Scientist: The target is the peroxide stress protein YaaA from Pseudomonadota.
Target sequence, which may be one domain of the protein: MKKRIALVSCVKSKRQHAVAAAEMYTSPLFAGMRRYAERHTDAWYILSAEFGLLRPDTVISPYERTLNTMLKHERAIWAERVKQQLNDVLSAEASVVVLAGKRYRESLIPFLESKQLSVEVPMHGLSFGRQLRWLKEH
Starting binder, 92 residues: SLFGVLAREVAALKEAMRDYAREEVKRHGLDPREADRLLDRYQQNVSALLSAVRKHEGRDPRIPRSAFQTVQLRYSIFKDDLLMLARRKRSQ

Predicted structure:
């Protein structure tokens, strides 16, 4: 059976104490992406600038790191961690939905395609406001 | 108890992180103050996880299990951050 997996990027706005990763991020964008993943996929994971790939029930502390301010080689180290973590959870026949910004997805899409997995980026090219609208409508 | 086991794991991890940071400062000529800031941050992060487990002990077995996994992951991320620090110095 083909398993549909969502990858959801973290956001800057966070709670101020340790909680499950799914509860850590407090923006409307994240809430919409979480709702989409939970309604339309069999499993979902969070792309965290601090931790790499997180299960939604993993307890984490808040952090300030973001890919947007990383140097290119730092993003490469982050991407390698995520790829290794993905190898531990992806099946050979997975279908992947990427709900993540350019910095989070840019090296992951080629990796996923090299594993011959189906990949979609439903909000590709949409502005912030249009992403919120897309998530509301879907 | 799972809290007791986790507390011992956290203490051992804090020592391992300190030893590793000391060796990497020597190996790569890292700024000791930047390495100490990373060490302090990661030690605070694992202490926060331990505190969260204490607050939820006996209520939700997923929380202690998740915390064990996160503590183990923390050491790997700490090593990557020291590598990032070393490469940032070289790219200057």
């Amino acid at each position: 059976m083909k398993k549909r997996i969502a990858l959801v990027s973290c956001v800057k706005s966070k709670r101020q104490h340790a909680v499950a990763a799914a509860e850590m991020y407090t923006s409307p964008l994240f809430a919409g992406m979480r709702r989409y993943a939970e309604r339309h996929t069999d499993a979902w994971y969070i792309l965290s600038a601090e931790f790499g790939l997180l299960r939604p029930d993993t307890v984490i502390s808040p952090y300030e790191r973001t890919l947007n301010t990383m140097l290119k080689h730092e993003r490469a180290i982050w991407a390698e961690r995520v790829k290794q973590q993905l190898n531990d959870v992806l099946s050979a026949e997975a279908s992947v939905v990427v709900l993540a910004g350019k910095r989070y997805r840019e090296s992951l899409i080629p990796f996923l395609e090299s594993k011959q997995l189906s990949v979609e980026v439903p909000m590709h090219g949409l502005s912030f406001g249009r992403q919120l609208r897309w998530l509301k409508e879907h | 108890s799972l809290f007791g086991v986790l507390a011992r794991e956290v203490a051992a991890l804090k020592e391992a992180m300190r030893d590793y940071a000391r060796e990497e400062v020597k190996r790569h000529g890292l700024d000791p103050r930047e390495a100490d800031r990373l060490l302090d941050r990661y030690q605070q992060n694992v202490s926060a996880l331990l505190s969260a487990v204490r607050k939820h002990e006996g209520r939700d077995p997923r929380i202690p299990r998740s915390a064990f996994q996160t503590v183990q992951l923390r050491y790997s991320i700490f090593k990557d951050d020291l590598l990032m620090l070393a490469r940032r110095k070289r790219s200057q």
Every structure and every outcome discussed here comes from a structure prediction model, and no assay has measured any of it.

Scientist: Evaluate A12R, in the binder's first helix: better binder, worse binder, or equivalent?

Colleague: Equivalent, by the prediction. Ala12 has no lasting contact with the target, and Arg12 finds none either. The likely reason is simply position: a long, positively charged side chain changes little where there is no target surface within reach. The starting design remains the working design.

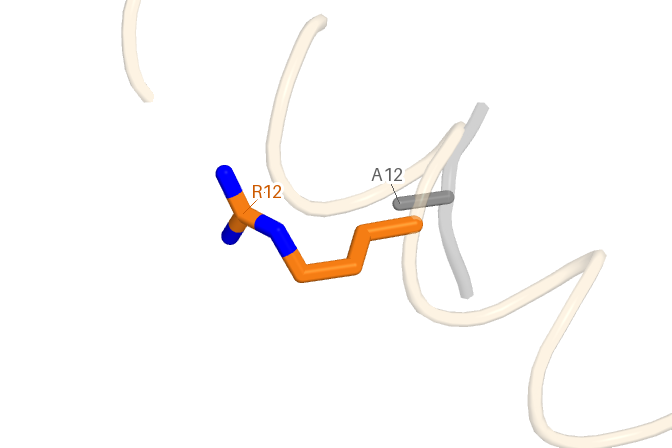
Close-up of A12R, with the old side chain in gray and the new one in orange; target residues are blue in these views, but none is close enough to be drawn here. These views use one predicted model apiece and draw its polar contacts as dashes; the discussion ignores those that don't recur across predictions.

Scientist: Tell me plainly whether R88A, near the end of the binder's third helix, helps or harms the binder's binding.

Colleague: It harms it, according to the model. In the working design, the binder's Arg88 lies against the target's Leu71 and forms a salt bridge with the target's Glu74. With Ala88 the model no longer settles on a trustworthy placement of the binder, so there are no new contacts to read. Alanine is short and uncharged, so it cannot answer Glu74, and that probably accounts for at least part of the loss. Arg88 stays, and the working design is unchanged.

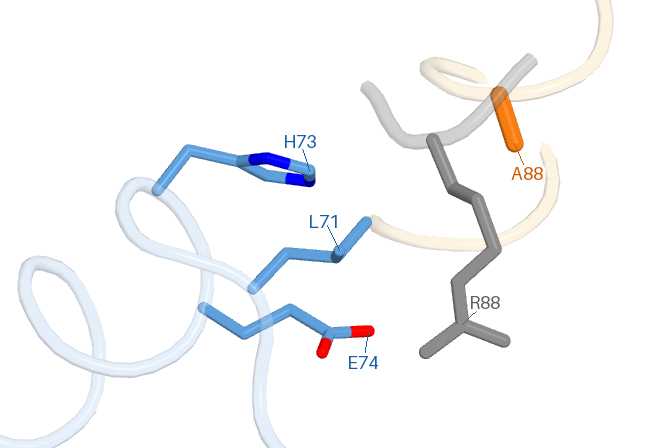
Close-up of R88A with the target's Leu71, His73 and Glu74.

Scientist: The next mutant carries two substitutions, Y42F in helix 2 and S76Q in helix 3. Should I expect the pair to leave binding to the target intact, or change it?

Colleague: Change it, for the better, in the prediction. Tyr42 starts with a hydrogen bond to the target's Arg65. Phe42 has no hydroxyl group, and it shows no lasting contact. Ser76 touches nothing on the target, while Gln76 just grazes Arg81. Elsewhere, the binder's Ile77 now rests against the target's Glu50. The gain comes with the loss of a hydrogen bond, and these contacts don't explain it well. Because the substitutions arrive together, neither can be given the credit. Both are carried forward in the new working design.

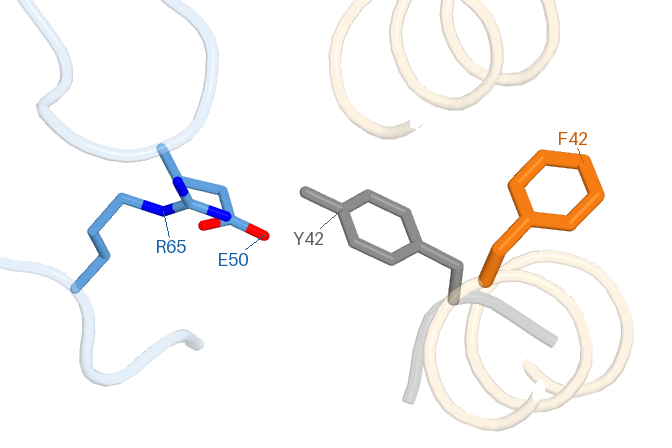
Close-up of Y42F with the target's Glu50 and Arg65.

Scientist: Evaluate Q69M, in helix 3: better binder, worse binder, or equivalent?

Colleague: Equivalent, as modelled. Gln69 hydrogen-bonds to the target's Arg55, and Met69 lies against that same arginine without the hydrogen bond. Two contacts also disappear elsewhere: Thr70's hydrogen bond to the backbone of Val59, and Ile77's contact with Glu50. Methionine offers a greasy surface in place of a polar one, and next to a charged arginine that may be no improvement. Gln69 stays, and the working design does not change.

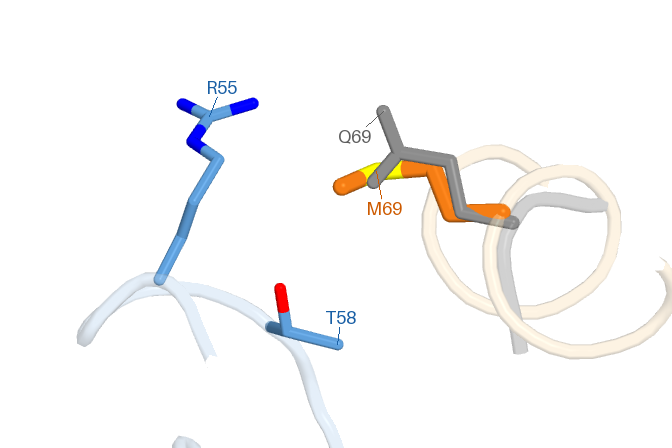
Close-up of Q69M with the target's Arg55 and Thr58.

Scientist: Tell me plainly whether D80E, further along helix 3, helps or harms the binder's binding.

Colleague: It harms it, and the predicted drop is large. Asp80 sits against the target's Ile77 and makes a salt bridge with the target's Arg81. Glu80 keeps the negative charge and is only slightly longer, yet the model loses confidence in where the binder sits. Charge alone would not predict this, and the contacts offer no clear explanation. Asp80 stays in the working design.

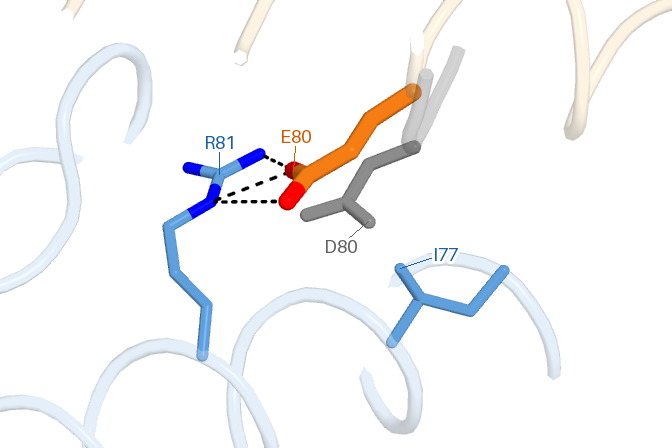
Close-up of D80E with the target's Ile77 and Arg81.

Scientist: Now I77T, in the binder's helix 3. Should I expect it to leave binding to the target intact, or change it?

Colleague: Change it, for the better, the model says. The binder's Ile77 rests against the target's Glu50 and Phe51. Thr77 gives up that greasy contact and instead hydrogen-bonds to the backbone of Glu50 and to Arg81. Nearby, the backbone of the binder's Leu73 also hydrogen-bonds to Arg81, and Gln76 now lies firmly against it. A plausible reason is that this spot is bordered by polar and charged groups, which a hydroxyl can satisfy and isoleucine cannot. The mutant with Thr77 becomes the working design.

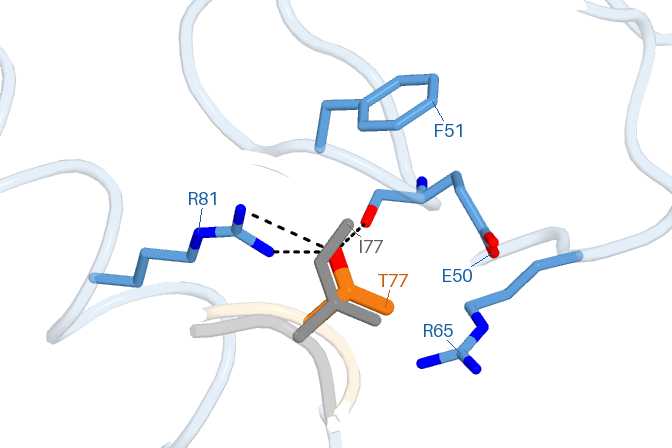
Close-up of I77T with the target's Glu50, Phe51, Arg65 and Arg81.

Scientist: Back to position 69. Evaluate Q69E: better binder, worse binder, or equivalent?

Colleague: Better binder, in the prediction. In the current working design, Gln69 only skims the target's Arg55 and Thr58. Glu69 presses against both, adding a salt bridge to Arg55 and a hydrogen bond to Thr58. One contact is lost elsewhere, the salt bridge between the binder's Asp80 and the target's Arg81. The improvement fits simple charge pairing, since glutamate is negative and Arg55 positive, whereas glutamine and methionine are both neutral. Glu69 is carried forward.

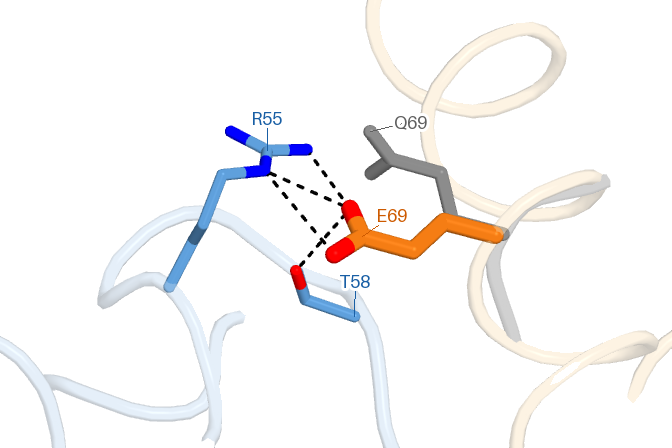
Close-up of Q69E with the target's Arg55 and Thr58.

Scientist: Tell me plainly whether M84A, in the last part of helix 3, helps or harms the binder's binding.

Colleague: It harms it, with a large predicted loss. Met84 lies against the target's Glu74 and Ile77. With Ala84 the model can't place the binder with confidence, so no replacement contacts can be described. Alanine is much smaller than methionine and probably leaves part of this surface uncovered. Met84 stays, and so does the working design.

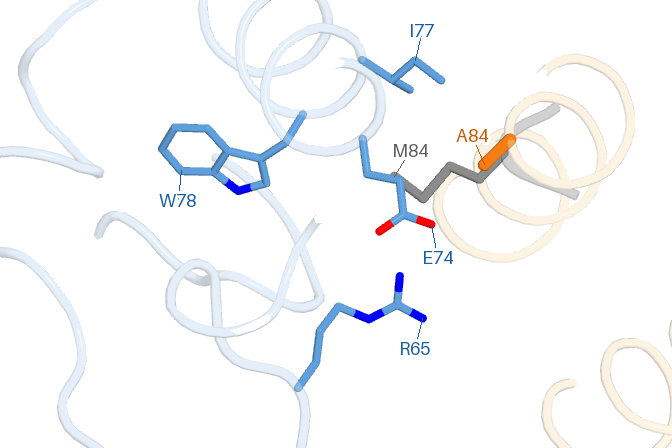
Close-up of M84A, the mutant laid onto the earlier design's pose, with the target's Arg65, Glu74, Ile77 and Trp78.

Scientist: What about M84W at the same position? Should I expect it to leave binding to the target intact, or change it?

Colleague: Change it, for the worse, and again by a wide margin in the prediction. The contacts at stake are the same, Met84 against Glu74 and Ile77, and with Trp84 the binder's placement is once more uncertain. Tryptophan is far bulkier than methionine. Together with M84A, this suggests a site that accepts a medium-sized, flexible side chain but neither a very small nor a very large one. The working design keeps Met84.

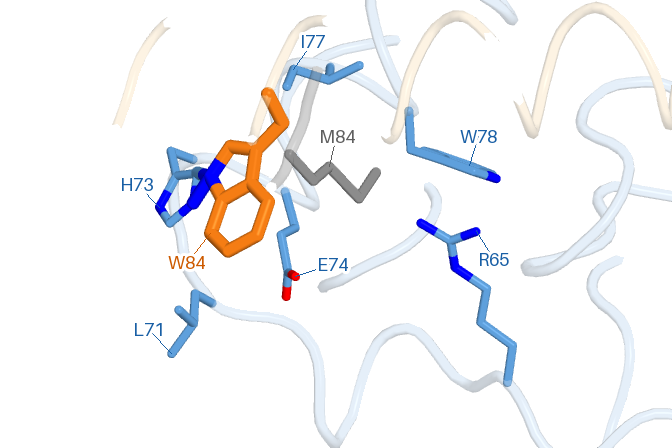
Close-up of M84W with the target's Arg65, Leu71, His73, Glu74, Ile77 and Trp78.

Scientist: Evaluate D80Y: better binder, worse binder, or equivalent?

Colleague: Equivalent, by the model's estimate. In the present working design, Asp80 touches the target's Ile77 but no longer pairs with Arg81. Tyr80 keeps the contact with Ile77, lies along Arg81 and hydrogen-bonds to Gln84. In exchange, Gln76 loses its contact with Arg81, and Arg87 loses its contact with His73. The gains and losses may roughly cancel. Asp80 stays in the working design.

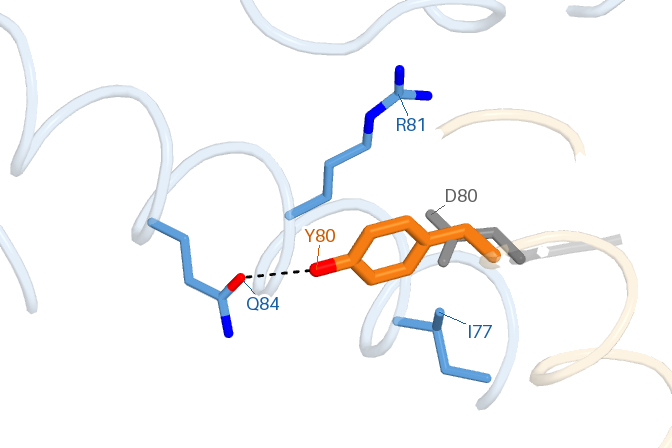
Close-up of D80Y with the target's Ile77, Arg81 and Gln84.

Scientist: The next mutant combines D81Y and R87S, both in helix 3. Tell me plainly whether the pair helps or harms the binder's binding.

Colleague: It harms it, and the predicted loss is large. Asp81 forms a salt bridge with the target's Arg65, and the binder's Arg87 lies against the target's His73 and Ile77. With Tyr81 and Ser87 in place, the model gives no reliable arrangement. Tyrosine has no negative charge to offer Arg65, and serine is much shorter than arginine, so either change could be damaging. Nothing here separates them. Both original residues remain in the working design.

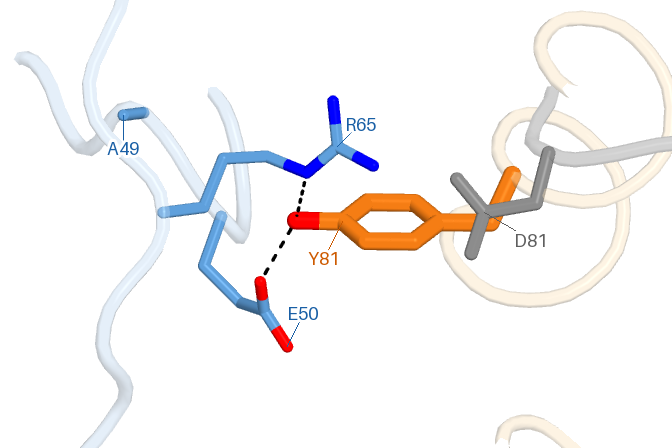
Close-up of D81Y with the target's Ala49, Glu50 and Arg65.

Scientist: Consider R74M, in the middle of helix 3. Should I expect it to leave binding to the target intact, or change it?

Colleague: Change it, for the better, as predicted. Arg74 makes a salt bridge with the target's Glu50 and lies against Phe51. Met74 drops the salt bridge but keeps the contact with Phe51. Meanwhile, the binder's Arg41 pairs with Glu50, and Asp80 pairs with Arg81 again. Methionine is uncharged and greasy, so it may simply be a more natural partner for an aromatic ring, while Arg41 takes over the charge pairing. The mutant with Met74 becomes the working design.

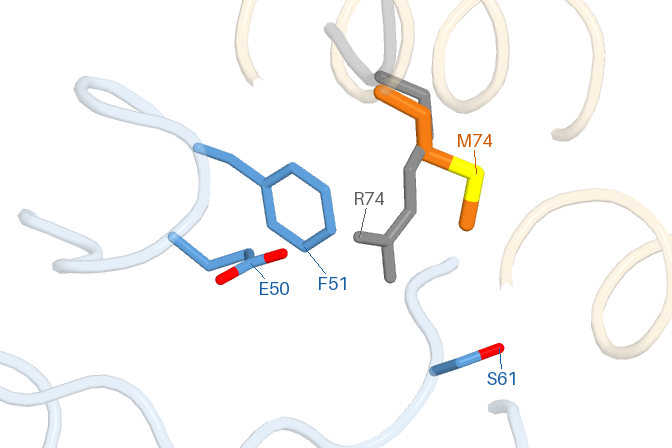
Close-up of R74M with the target's Glu50, Phe51 and Ser61.

Scientist: Moving to helix 2, evaluate L49E: better binder, worse binder, or equivalent?

Colleague: Worse binder, by a large predicted margin. Leu49 has no lasting contact in the working design, although in the starting design it lies against the target's Val59. With Glu49 the model loses its confident placement of the binder. A likely reason is that a negative charge is poorly suited to the greasy surface around Val59 and Ile60. Leu49 stays, and the working design is unchanged.

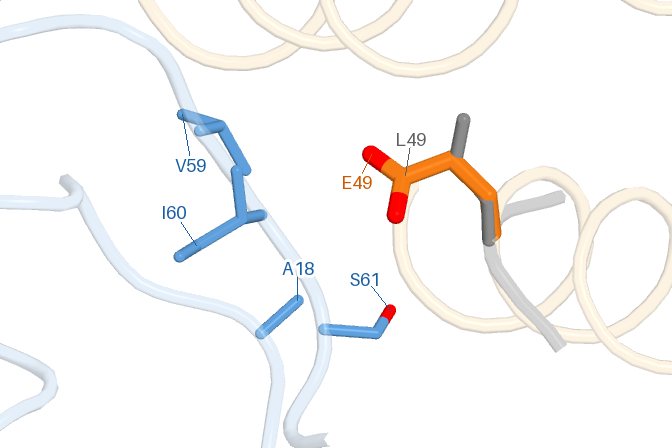
Close-up of L49E, the mutant laid onto the earlier design's pose, with the target's Ala18, Val59, Ile60 and Ser61.

Scientist: E69Q puts glutamine back at position 69. Tell me plainly whether it helps or harms the binder's binding.

Colleague: It harms it, and heavily, in the prediction. Glu69 holds a salt bridge to the target's Arg55, as well as a hydrogen bond and close contact with Thr58. Gln69 keeps no steady contact with either. Leu49 regains Val59, but Ser66 loses its contact with that residue. Glutamine is nearly the same size as glutamate but neutral, so the missing charge is the probable cause. Glu69 stays in the working design.

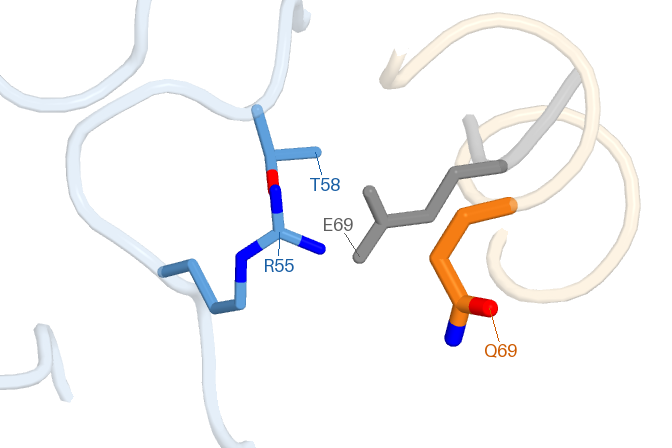
Close-up of E69Q with the target's Arg55 and Thr58.

Scientist: Back in helix 2, should I expect L49I to leave binding to the target intact, or change it?

Colleague: Leave it intact, as far as the model can tell. Leu49 makes no lasting contact, and Ile49 brushes only lightly against the target's Val59, Ile60 and Ser61. The salt bridge between Asp80 and Arg81 is lost. Isoleucine and leucine are equally greasy and about the same size, so a similar result is unsurprising. Leu49 remains in the working design.

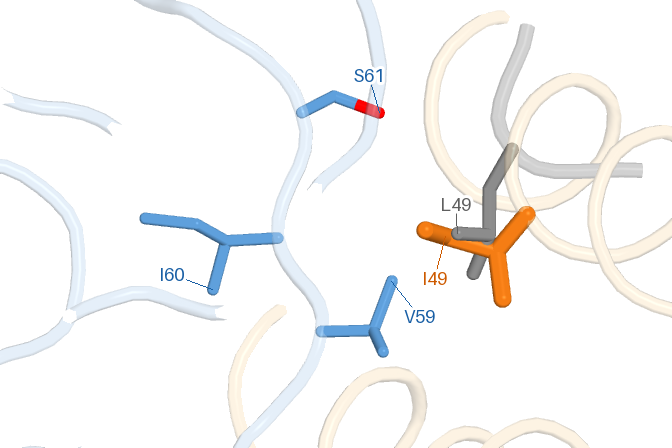
Close-up of L49I with the target's Val59, Ile60 and Ser61.

Scientist: Evaluate L49F at the same position: better binder, worse binder, or equivalent?

Colleague: Better binder, the model predicts. Where Leu49 has no steady partner, Phe49 lies squarely against the target's Val59 and Ile60. Two salt bridges are lost along the way, Arg41 with Glu50 and Asp80 with Arg81, yet the overall prediction still improves. Phenylalanine is greasy like leucine and isoleucine but larger, so it can probably cover more of this nonpolar patch. The mutant with Phe49 becomes the working design.

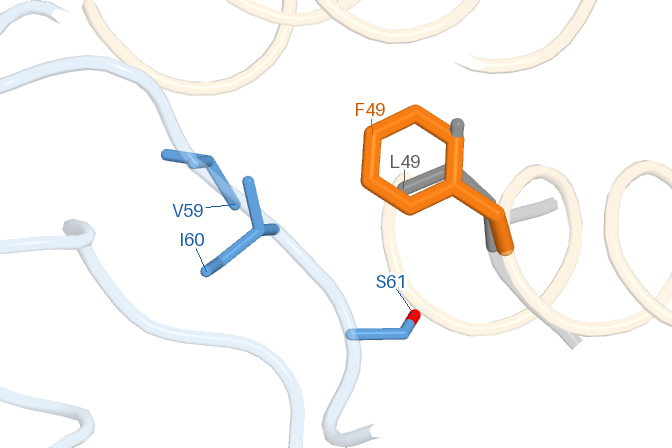
Close-up of L49F with the target's Val59, Ile60 and Ser61.

Scientist: Tell me plainly whether Q72D, in helix 3, helps or harms the binder's binding.

Colleague: Neither, really, in the prediction. Gln72 has no steady contact with the target, and Asp72 has none either. The only change is that Ser66 now touches Thr58. A new negative charge probably matters little where no target residue is close enough to respond. Gln72 stays, and the working design stands.

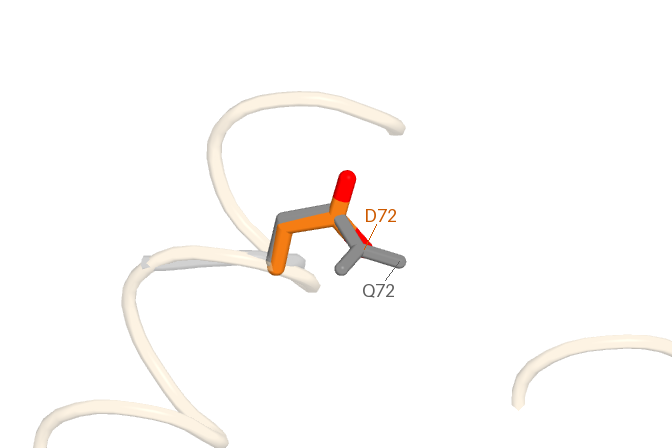
Close-up of Q72D, with no target residue close enough to be drawn.

Scientist: Which design is the best overall, then, and how does it compare with the start?

Colleague: The mutant that gained Phe49 is the best, and it is predicted to be far better than the starting design. It carries Y42F, L49F, Q69E, R74M, S76Q and I77T.
Final design: SLFGVLAREVAALKEAMRDYAREEVKRHGLDPREADRLLDRFQQNVSAFLSAVRKHEGRDPRIPRSAFETVQLMYQTFKDDLLMLARRKRSQ

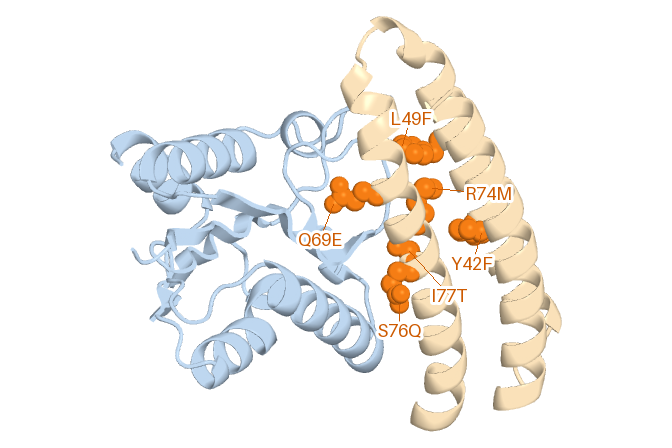
The whole final complex, with the target in pale blue, the binder in pale orange, and the side chains that differ from the start shown as orange spheres.

Scientist: What does this target want from a binder?

Colleague: The predictions favor a third helix that does most of the work, with support from the second. At position 49, they favor a large, greasy aromatic side chain against the target's Val59 and Ile60. Leucine and isoleucine are about equal to each other, and glutamate should be avoided. At position 69, they favor glutamate, which pairs with Arg55 and Thr58. Neutral glutamine does worse, and methionine does no better than glutamine.

In the middle of helix 3, methionine at 74 is favored over arginine beside Phe51, and threonine at 77 over isoleucine, where it can hydrogen-bond to Glu50's backbone and to Arg81. Position 84 wants methionine against Glu74 and Ile77, with both alanine and tryptophan to be avoided. At position 80, aspartate and tyrosine look equivalent, while glutamate is strongly disfavored for reasons the contacts don't reveal.

Some lessons are less certain. Asp81 pairs with Arg65 and Arg87 touches His73 and Ile77, so keeping both is prudent, but they were only changed together. The same applies to the gain from Phe42 and Gln76. Replacing Arg88 with alanine hurts the starting design, though Arg88 has no steady contact in the final one. Ile63, Ser66, Thr70, Leu73 and Leu83 also contribute contacts, but no substitution tests them. Positions 12 and 72 touch nothing, and the changes tried there make no real difference.